Side-chain changes in a minibinder to a flavin reductase like domain-containing protein

The target was a flavin reductase like domain-containing protein from Pseudomonadota.

Target sequence: MQTREAFRSAQRRLAATVAVITAGQGEDAVGITATAVTSVSMDPPSLLVCVNRAASLHAVVAATGRFRVTYLRADQPEVARSFSGGRPQAERFGSAGWRLDGDGGPALDEALAACVCELEEAVDFGTHTIFVGRVAQAETGDGRPLLYCDGVFGELAA

Starting binder sequence: QTFLERFKSLKYIEDMYALMDEMVAALEKSDHPLAAALIEKAKRIYTEDEMEEFFKEGDEILAQ

A model of the two together, with the target as the first chain:
């Protein structure tokens, strides 16, 4: 399909901040590396995430109504990568400074920023669900953002 | 449709990572002598070019 391929090519050029979306607690904790995160409103503070309906994160967010969005620093591409490669979910949190008791889901020490979200709306479209979250808590840290563009991790120029 | 063909239609990194998980699960069921090495390689992949090579290799293993 010409439109589908053209859209993919265009979207690859879009630089996006890399995040990890987490949900659940303890041995039920899950997470995904994601770029489909966008702020929505300041009144109330809100964001959305687009989650594949097949992802284990999807069922946990739908069931608990809470999730955490953690934005990564430019020096944390290993954290982004840890959510790939077929690793069991329990192993995915073991290679970095994750705390499994975080509100809304596992929390990363020394992240660029993080938002704890309460699920407000869920809208299904195609292969994904748009979860709109009301931001209950937000934190910021130091550093520059990890980006994803043209199939590679990157960072802002100095 | 091969894994490589499916991969080339994705644009979100999270969907590409999920497809890697599917390939790893398929490789875990394989008796092919190179399957285990490819599963370990998946843990070190960073770029889409590396993902593309991974899916190409996996398709070849699973075809045998």
């Amino acid at each position: 399909m010409q439109t589908r391929e053209a859209f993919r090519s265009a979207q690859r050029r879009l630089a996006a901040t890399v995040a990890v979306i987490t949900a659940g607690q303890g041995e039920d904790a899950v997470g995904i590396t994601a770029t489909a995160v966008t702020s929505v409103s300041m009144d109330p503070p809100s964001l959305l995430v687009c989650v594949n309906r097949a992802a284990s994160l999807h069922a946990v967010v739908a069931a608990t109504g809470r999730f955490r969005v953690t934005y990564l620093r430019a020096d944390q591409p290993e954290v982004a990568r840890s959510f790939s490669g077929g690793r069991p979910q329990a192993e995915r949190f073991g290679s970095a400074g994750w705390r499994l008791d975080g509100d809304g889901g596992p929390a990363l020490d020394e992240a660029l920023a993080a938002c704890v979200c309460e699920l407000e709306e869920a809208v299904d479209f195609g292969t994904h669900t748009i979860f709109v979250g009301r931001v209950a808590q937000a934190e910021t840290g130091d550093g520059r953002p990890l980006l994803y563009c043209d199939g590679v991790f990157g960072e802002l120029a100095a | 449709q091969t894994f490589l063909e499916r991969f080339k239609s994705l644009k979100y990194i999270e969907d590409m990572y999920a497809l890697m998980d599917e390939m790893v699960a398929a490789l875990e069921k394989s008796d092919h002598p190179l399957a285990a090495a490819l599963i370990e390689k998946a843990k070190r992949i960073y770029t889409e070019d590396e993902m593309e090579e991974f899916f190409k290799e996996g398709d070849e293993i699973l075809a045998q």

All structures and effects on binding were computed from a model of the interface, and none was measured.

(1) The D15L variant of the binder was predicted to lose affinity. Asp15, in the binder's second helix, had hydrogen-bonded to target Asn52 and His128, and with leucine there the complex could not be modelled reliably. A bulky nonpolar group may have suited this polar spot poorly. The starting design remained the current lead.

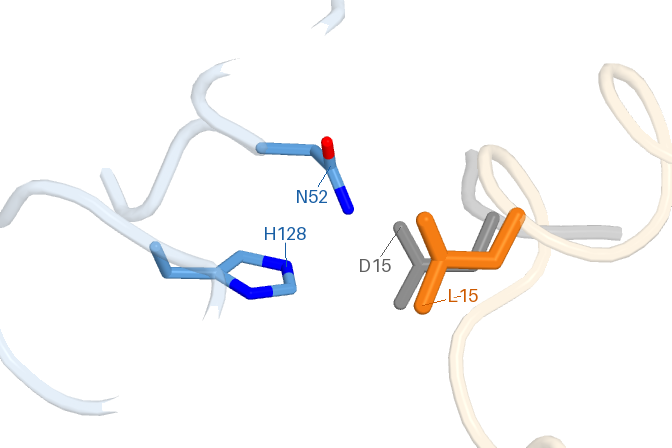
D15L is shown beside target Asn52 and His128, with the old side chain gray, the new one orange and target residues blue. In every panel, a dashed line is a polar contact in that particular model; a bond that most other predictions lack is treated as absent in the text.

(2) For K8E with D15Y, the computed verdict was weaker binding. Lys8, in the binder's first helix, had bonded through its backbone to target Arg8, but this candidate had no dependable bound structure. Crowding by tyrosine near target Asn52 and His128 was plausible, although the changes were not separated.

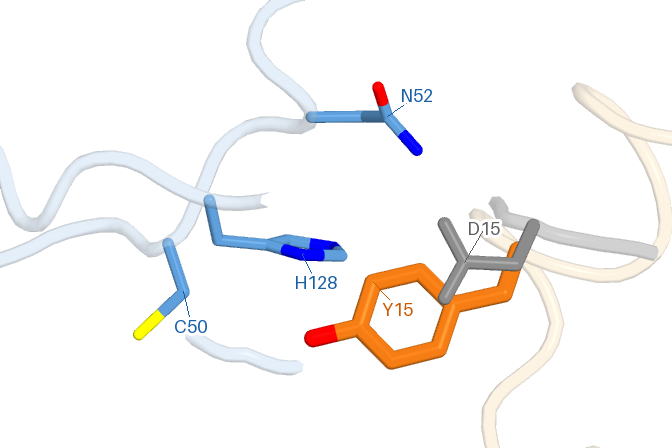
D15Y is shown with target Cys50, Asn52 and His128.

(3) When Y17R was tried, predicted binding dropped sharply. Tyr17, in the binder's second helix, had rested against target Thr33, Arg81, Phe83 and Ser84, and the variant's placement was uncertain. Arginine probably both forfeited the ring's packing and brought positive charge close to target Arg81.

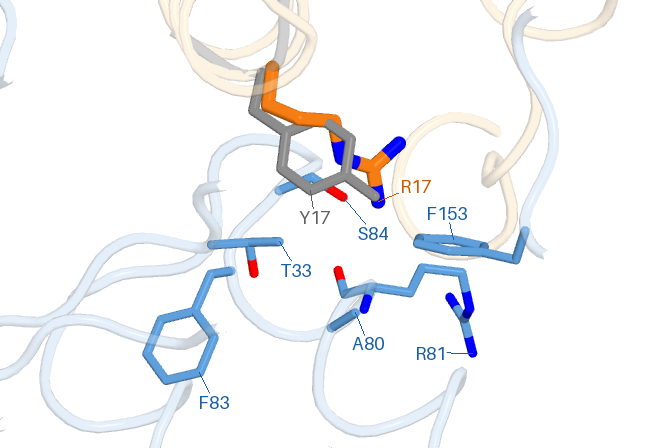
Y17R is overlaid on the earlier design's pose, with target Thr33, Arg81, Phe83 and Ser84.

(4) Carrying K8R and D15N, the binder was predicted to bind less well than the current lead. Position 8 kept its backbone bond to target Arg8, Asn15 still bonded to target Asn52 and His128, and binder Ser9 gained a hydrogen bond to target Arg4. These contacts did not explain the decline.

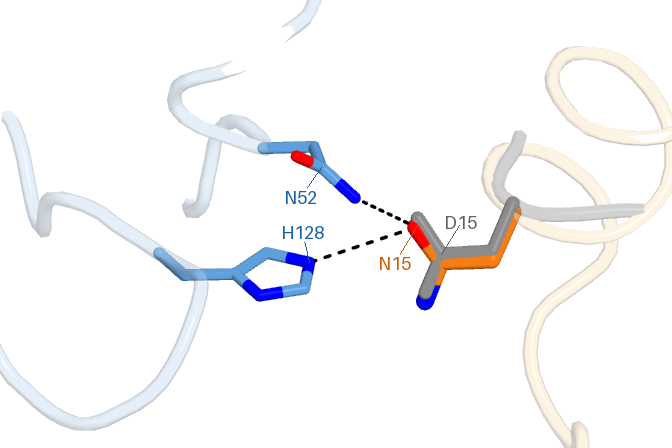
D15N is shown with target Asn52 and His128.

(5) Grafting K8A onto the current lead left its predicted grip about the same. Alanine preserved the backbone hydrogen bond to target Arg8, suggesting that the lysine side chain had contributed little. The change was not adopted.

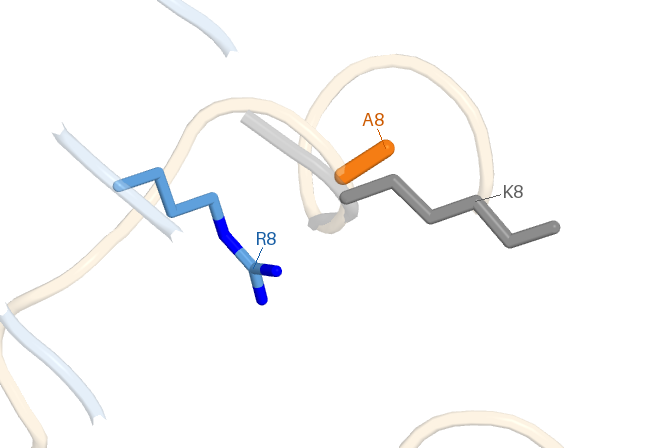
K8A is shown with target Arg8.

(6) The Y17E variant lost affinity in the prediction. The tyrosine's packing against target Thr33, Arg81, Phe83 and Ser84 gave way to an unreliable model. Since a charge complementary to target Arg81 was also a poor substitute, the site seemed to depend on a broad, uncharged surface.

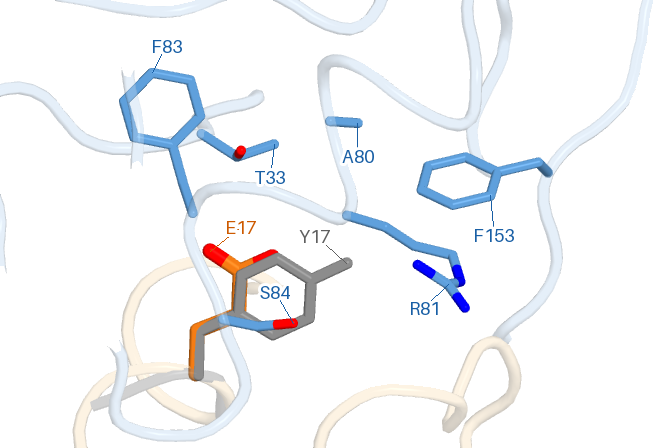
Y17E is shown with target Thr33, Arg81, Phe83 and Ser84.

(7) With A42S, the modelled verdict was steady binding. Ala42, in the binder's third helix, had sat against target Gly85, which serine only grazed. Binder Asp21 gained a hydrogen bond to the Gly85 backbone, while binder Lys43 stopped packing against target Arg87. These shifts may have offset each other, and alanine was retained.

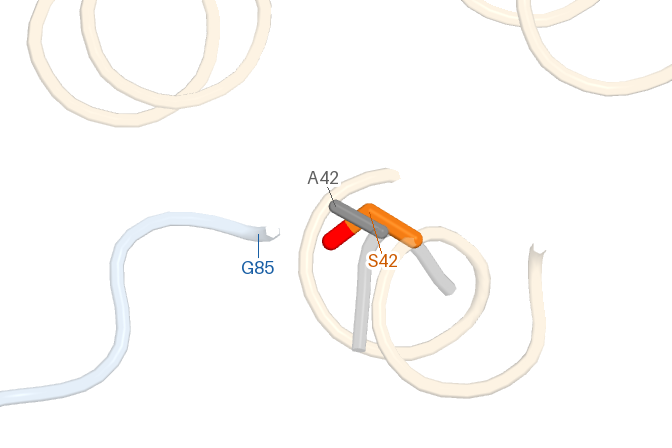
A42S is shown with target Gly85.

(8) K8V, S9Y, K43Q and E48F were tried together, and predicted binding fell. No reliable complex emerged. Binder Ser9 had been peripheral, while Lys43 had bonded through its backbone to target Arg81 and Arg87. Glu48, in the fourth helix, had formed salt bridges with target Arg8 and Arg12 and hydrogen bonds with target Tyr148 and Gly151. Phenylalanine cannot pair with those arginines, a plausible cost that was not isolated.

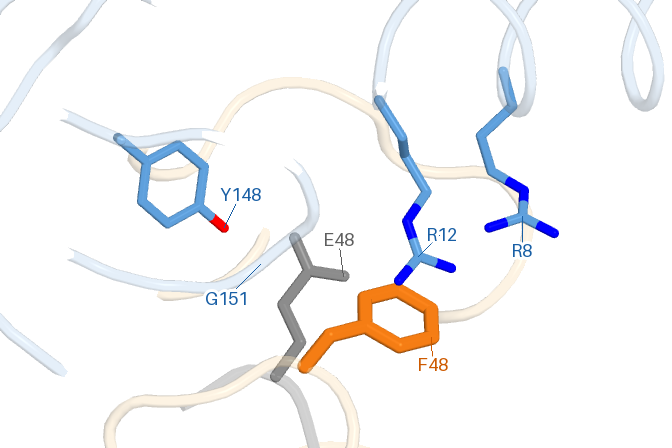
E48F is shown with target Arg8, Arg12, Tyr148 and Gly151.

(9) Carrying D15G, the binder was essentially unchanged in predicted binding. Glycine made no persistent target contact, while binder Ile13 gained packing against target Thr33. The bonds to target Asn52 and His128 thus appeared dispensable, and leucine's earlier cost more likely reflected its nonpolar bulk. The current lead kept Asp15.

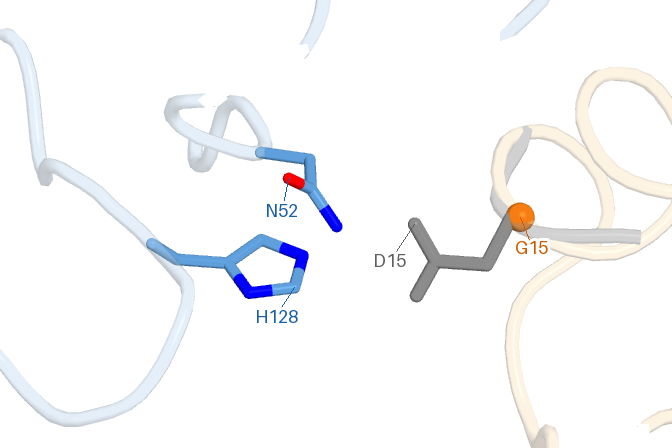
D15G is shown with target Asn52 and His128.

(10) Grafting I13K and R44K onto the current lead greatly loosened its predicted grip. Ile13, in the binder's second helix, had packed against target Tyr148 and Phe153, whereas binder Arg44 had only brushed target Arg81. The variant could not be placed with confidence. A charge at the aromatic patch was the likelier cause, though neither change was tested alone.

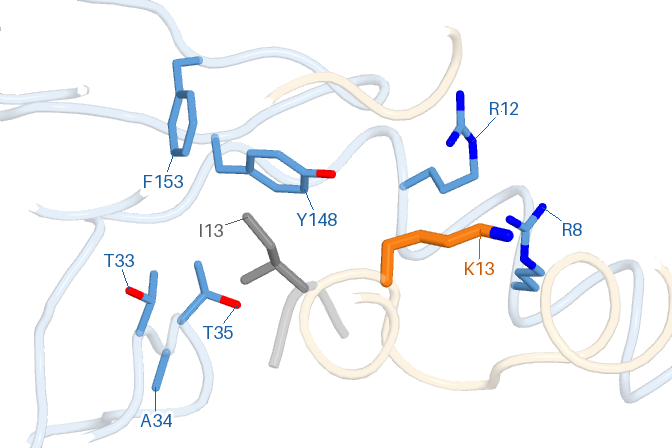
I13K is overlaid on the earlier design's pose, with target Arg8, Arg12, Thr33, Tyr148 and Phe153.

(11) The L10A variant roughly kept its predicted affinity. This binder loop position bonded to target Arg8 through its backbone, and alanine did likewise. Binder Ser9 gained a hydrogen bond to target Arg4, and binder Glu48 lost packing against target Tyr148. The leucine side chain seemed inessential, but the change was not carried forward.

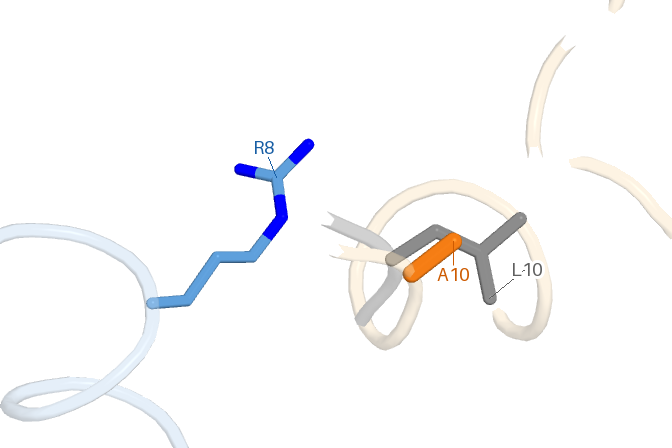
L10A is shown with target Arg8.

(12) For Y46Q, the computed verdict was improved binding. Tyr46, in the loop after the binder's third helix, had contacted target Pro77, Arg81 and Phe153, with a hydrogen bond to Arg81. Glutamine kept only the packing against Arg81. The contacts did not explain the gain, although a slimmer, flexible side chain may have fitted more easily. This candidate became the current lead.

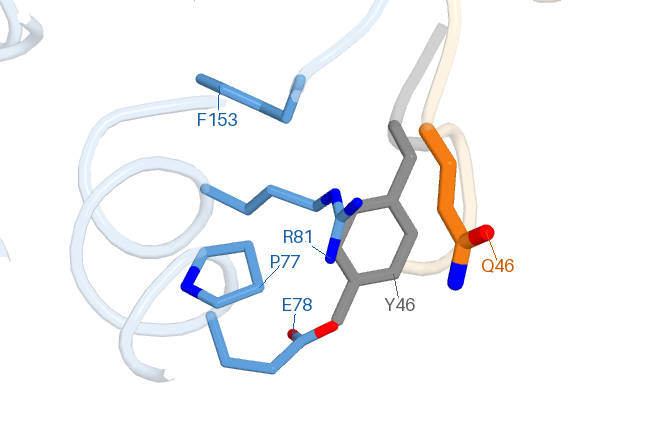
Y46Q is shown with target Pro77, Glu78, Arg81 and Phe153.

(13) When K8M, L10W, D15N and K43M were tried, modelled binding dropped steeply. The original residues had supplied backbone bonds to target Arg8 and Arg87 and hydrogen bonds to target Asn52 and His128. The candidate gave no trustworthy bound structure. Tryptophan might have crowded the binder's loop, but no single change could be blamed.

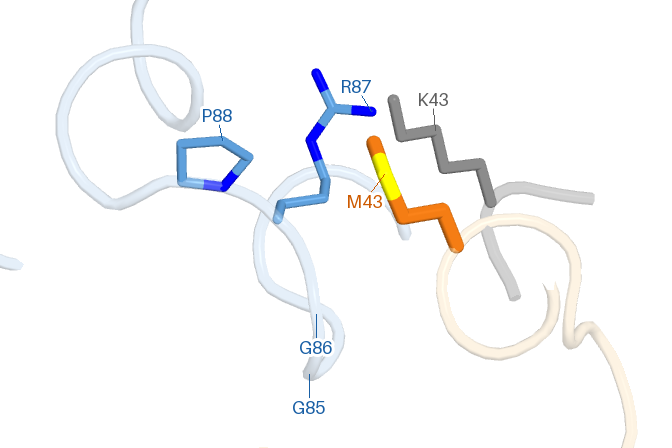
K43M is shown with target Gly85, Gly86, Arg87 and Pro88.

(14) Carrying K8V, L10Q, E14M and D15G, the binder was impaired in predicted binding. The backbone bonds to target Arg8 survived, and Gly15 again had no lasting contact. Glu14, in the binder's second helix, had hydrogen-bonded to the backbone of target Thr35, whereas methionine only packed against target Ile32, Ala34 and Val51. Binder Lys11 and Ile13 gained packing, but Tyr12, Thr47 and Glu48 lost contacts. Losing the glutamate's polar anchor may have contributed.

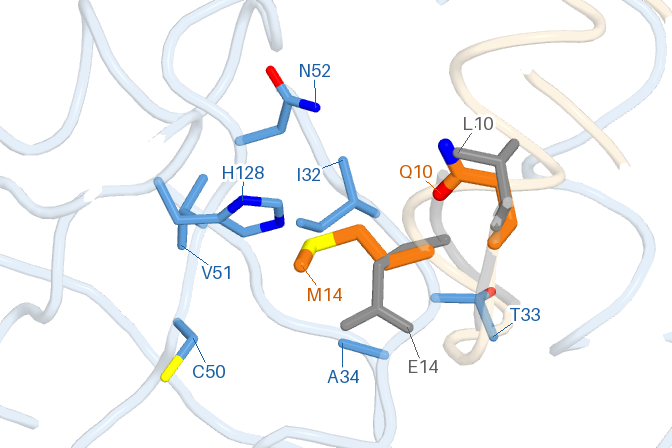
E14M and L10Q are shown with target Ile32, Ala34, Val51, Asn52 and His128.

(15) Grafting F7P, L10F, I13M and E14D onto the current lead markedly weakened its predicted grip. The binding geometry was uncertain. Binder Phe7 had scarcely reached target Arg8, but proline could have disrupted the first helix. The shorter Asp14 might also have fallen short of target Thr35, and Met13 might have fitted target Tyr148 and Phe153 differently. These possibilities could not be distinguished.

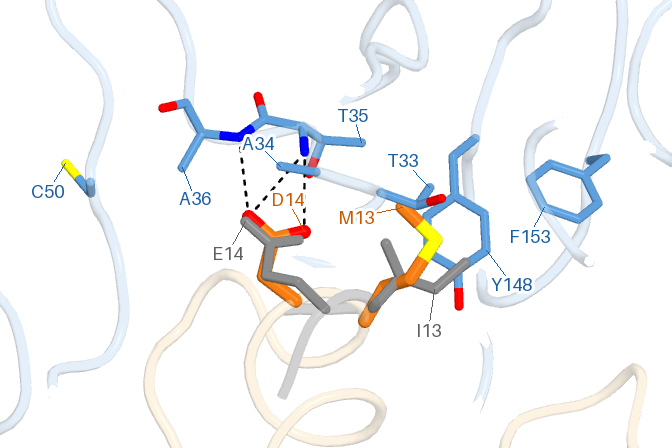
E14D and I13M are shown with target Ala34, Thr35, Tyr148 and Phe153.

(16) The variant with I13L and Q46E was predicted to gain affinity. Leu13 packed against target Tyr148 and Phe153 as isoleucine had, and Glu46, like glutamine, lay against target Arg81. Leucine's helix preference or glutamate's attraction to arginine could have helped, although no new salt bridge appeared. Both changes entered the current lead.

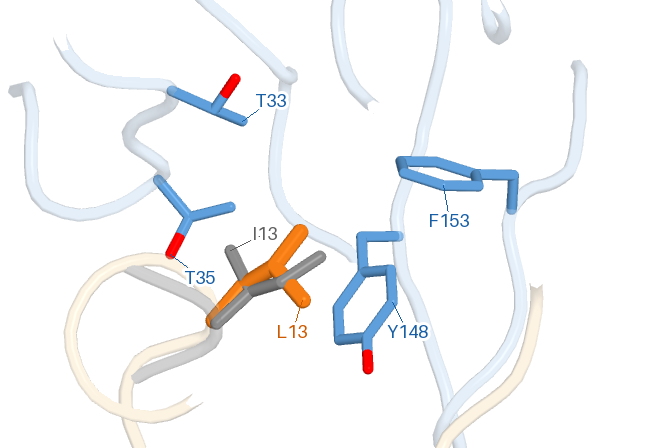
I13L is shown with target Thr33, Thr35, Tyr148 and Phe153.

(17) For K8R with E46Q, the predicted verdict was worse binding. The backbone bond to target Arg8 and the packing against target Arg81 both persisted, so the contacts offered no explanation. Removing negative charge near Arg81 might have mattered, but K8R had also accompanied the decline in candidate 4.

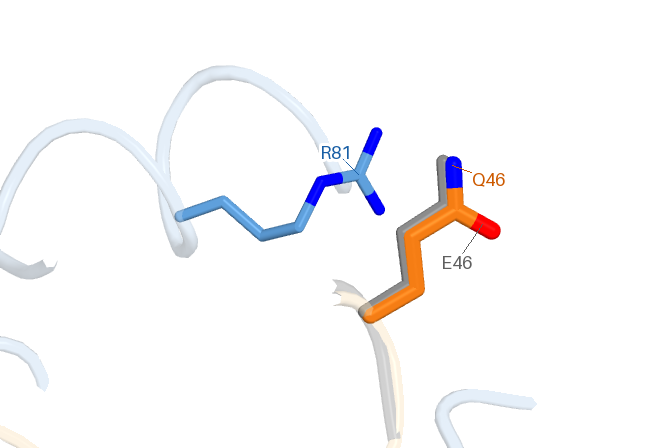
E46Q is shown with target Arg81.

(18) L10Q and Y17L were tried, and binding fell according to the model. Gln10 kept the backbone bond to target Arg8. Leu17 still packed against target Thr33 and Ser84 but no longer reached Arg81. Binder Leu13, Asp21 and Glu48 gained contacts, although Glu48 lost its hold on target Tyr148. The result was consistent with a preference for the larger ring at position 17, without isolating it.

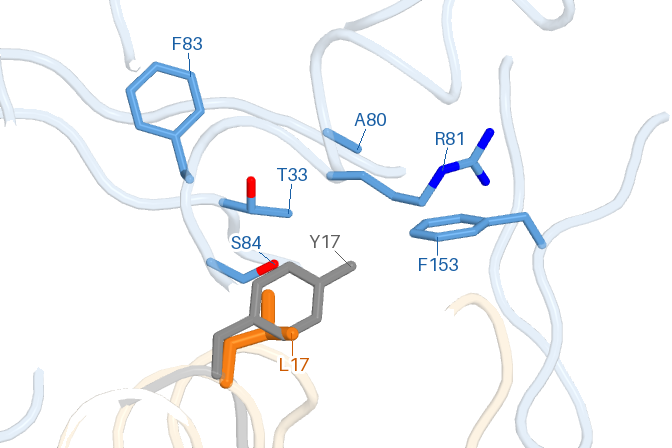
Y17L is shown with target Thr33, Arg81, Phe83 and Ser84.

(19) Carrying Y12L, A18L, E22Q and E46Q, the binder was predicted to bind better than the current lead. In the binder's loop, Leu12 kept the tyrosine's contact with target Ala36 but not His128. In the second helix, where Ala18 and Glu22 had made no steady contact, Leu18 packed against target Asn52, Ala54 and Ala55, and Gln22 grazed Ala54. Gln46 added a bond from its backbone to target Arg81. Binder Lys11 and Glu14 gained packing, while Thr47 and Glu48 lost some contacts. The surface newly covered by Leu18 was a plausible but unisolated source of the gain. All four changes were kept.

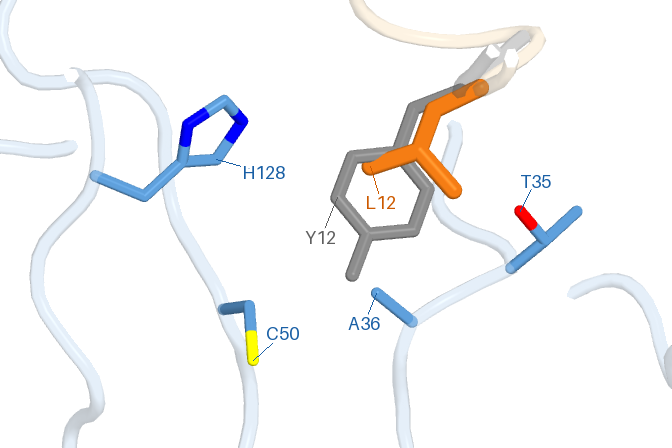
Y12L is shown with target Thr35, Ala36, Cys50 and His128.

Candidate 19 was the best design overall, differing from the start by Y12L, I13L, A18L, E22Q and Y46Q. Its interface was modelled with confidence, and its predicted binding was far better than that of the starting design.

Final binder sequence: QTFLERFKSLKLLEDMYLLMDQMVAALEKSDHPLAAALIEKAKRIQTEDEMEEFFKEGDEILAQ

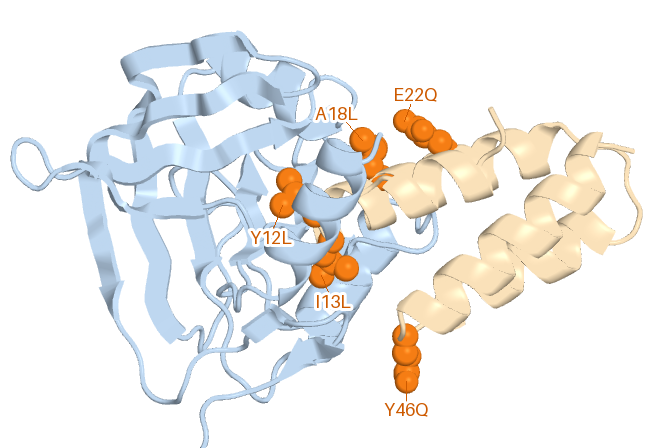
The final complex is shown with the target pale blue, the binder pale orange and the side chains that differ from the start as orange spheres.

The predictions favored an interface centred on the binder's second helix. This meant an aliphatic residue at position 13 against target Tyr148 and Phe153, glutamate at 14 bonding to target Thr35 and Ala36, and tyrosine at 17 against target Thr33, Arg81 and Ser84. Leucine at 18, covering target Ala54 and Ala55, was favored as part of a group of changes. Around this core, binder Asp21 and Glu48 paired with target Arg92 and Arg12, and binder Lys43 with target Glu91. Position 46, beside target Arg81, preferred glutamine to tyrosine, and glutamate also appeared in an improved design. Positions 8 and 10 acted through their backbones and tolerated alanine.

The predictions disfavored either charge at position 17 and a bulky nonpolar side chain at 15, where aspartate or glycine served. Evidence from combined changes also argued, less firmly, against lysine at 13, arginine at 8, and replacing Glu14 or Glu48.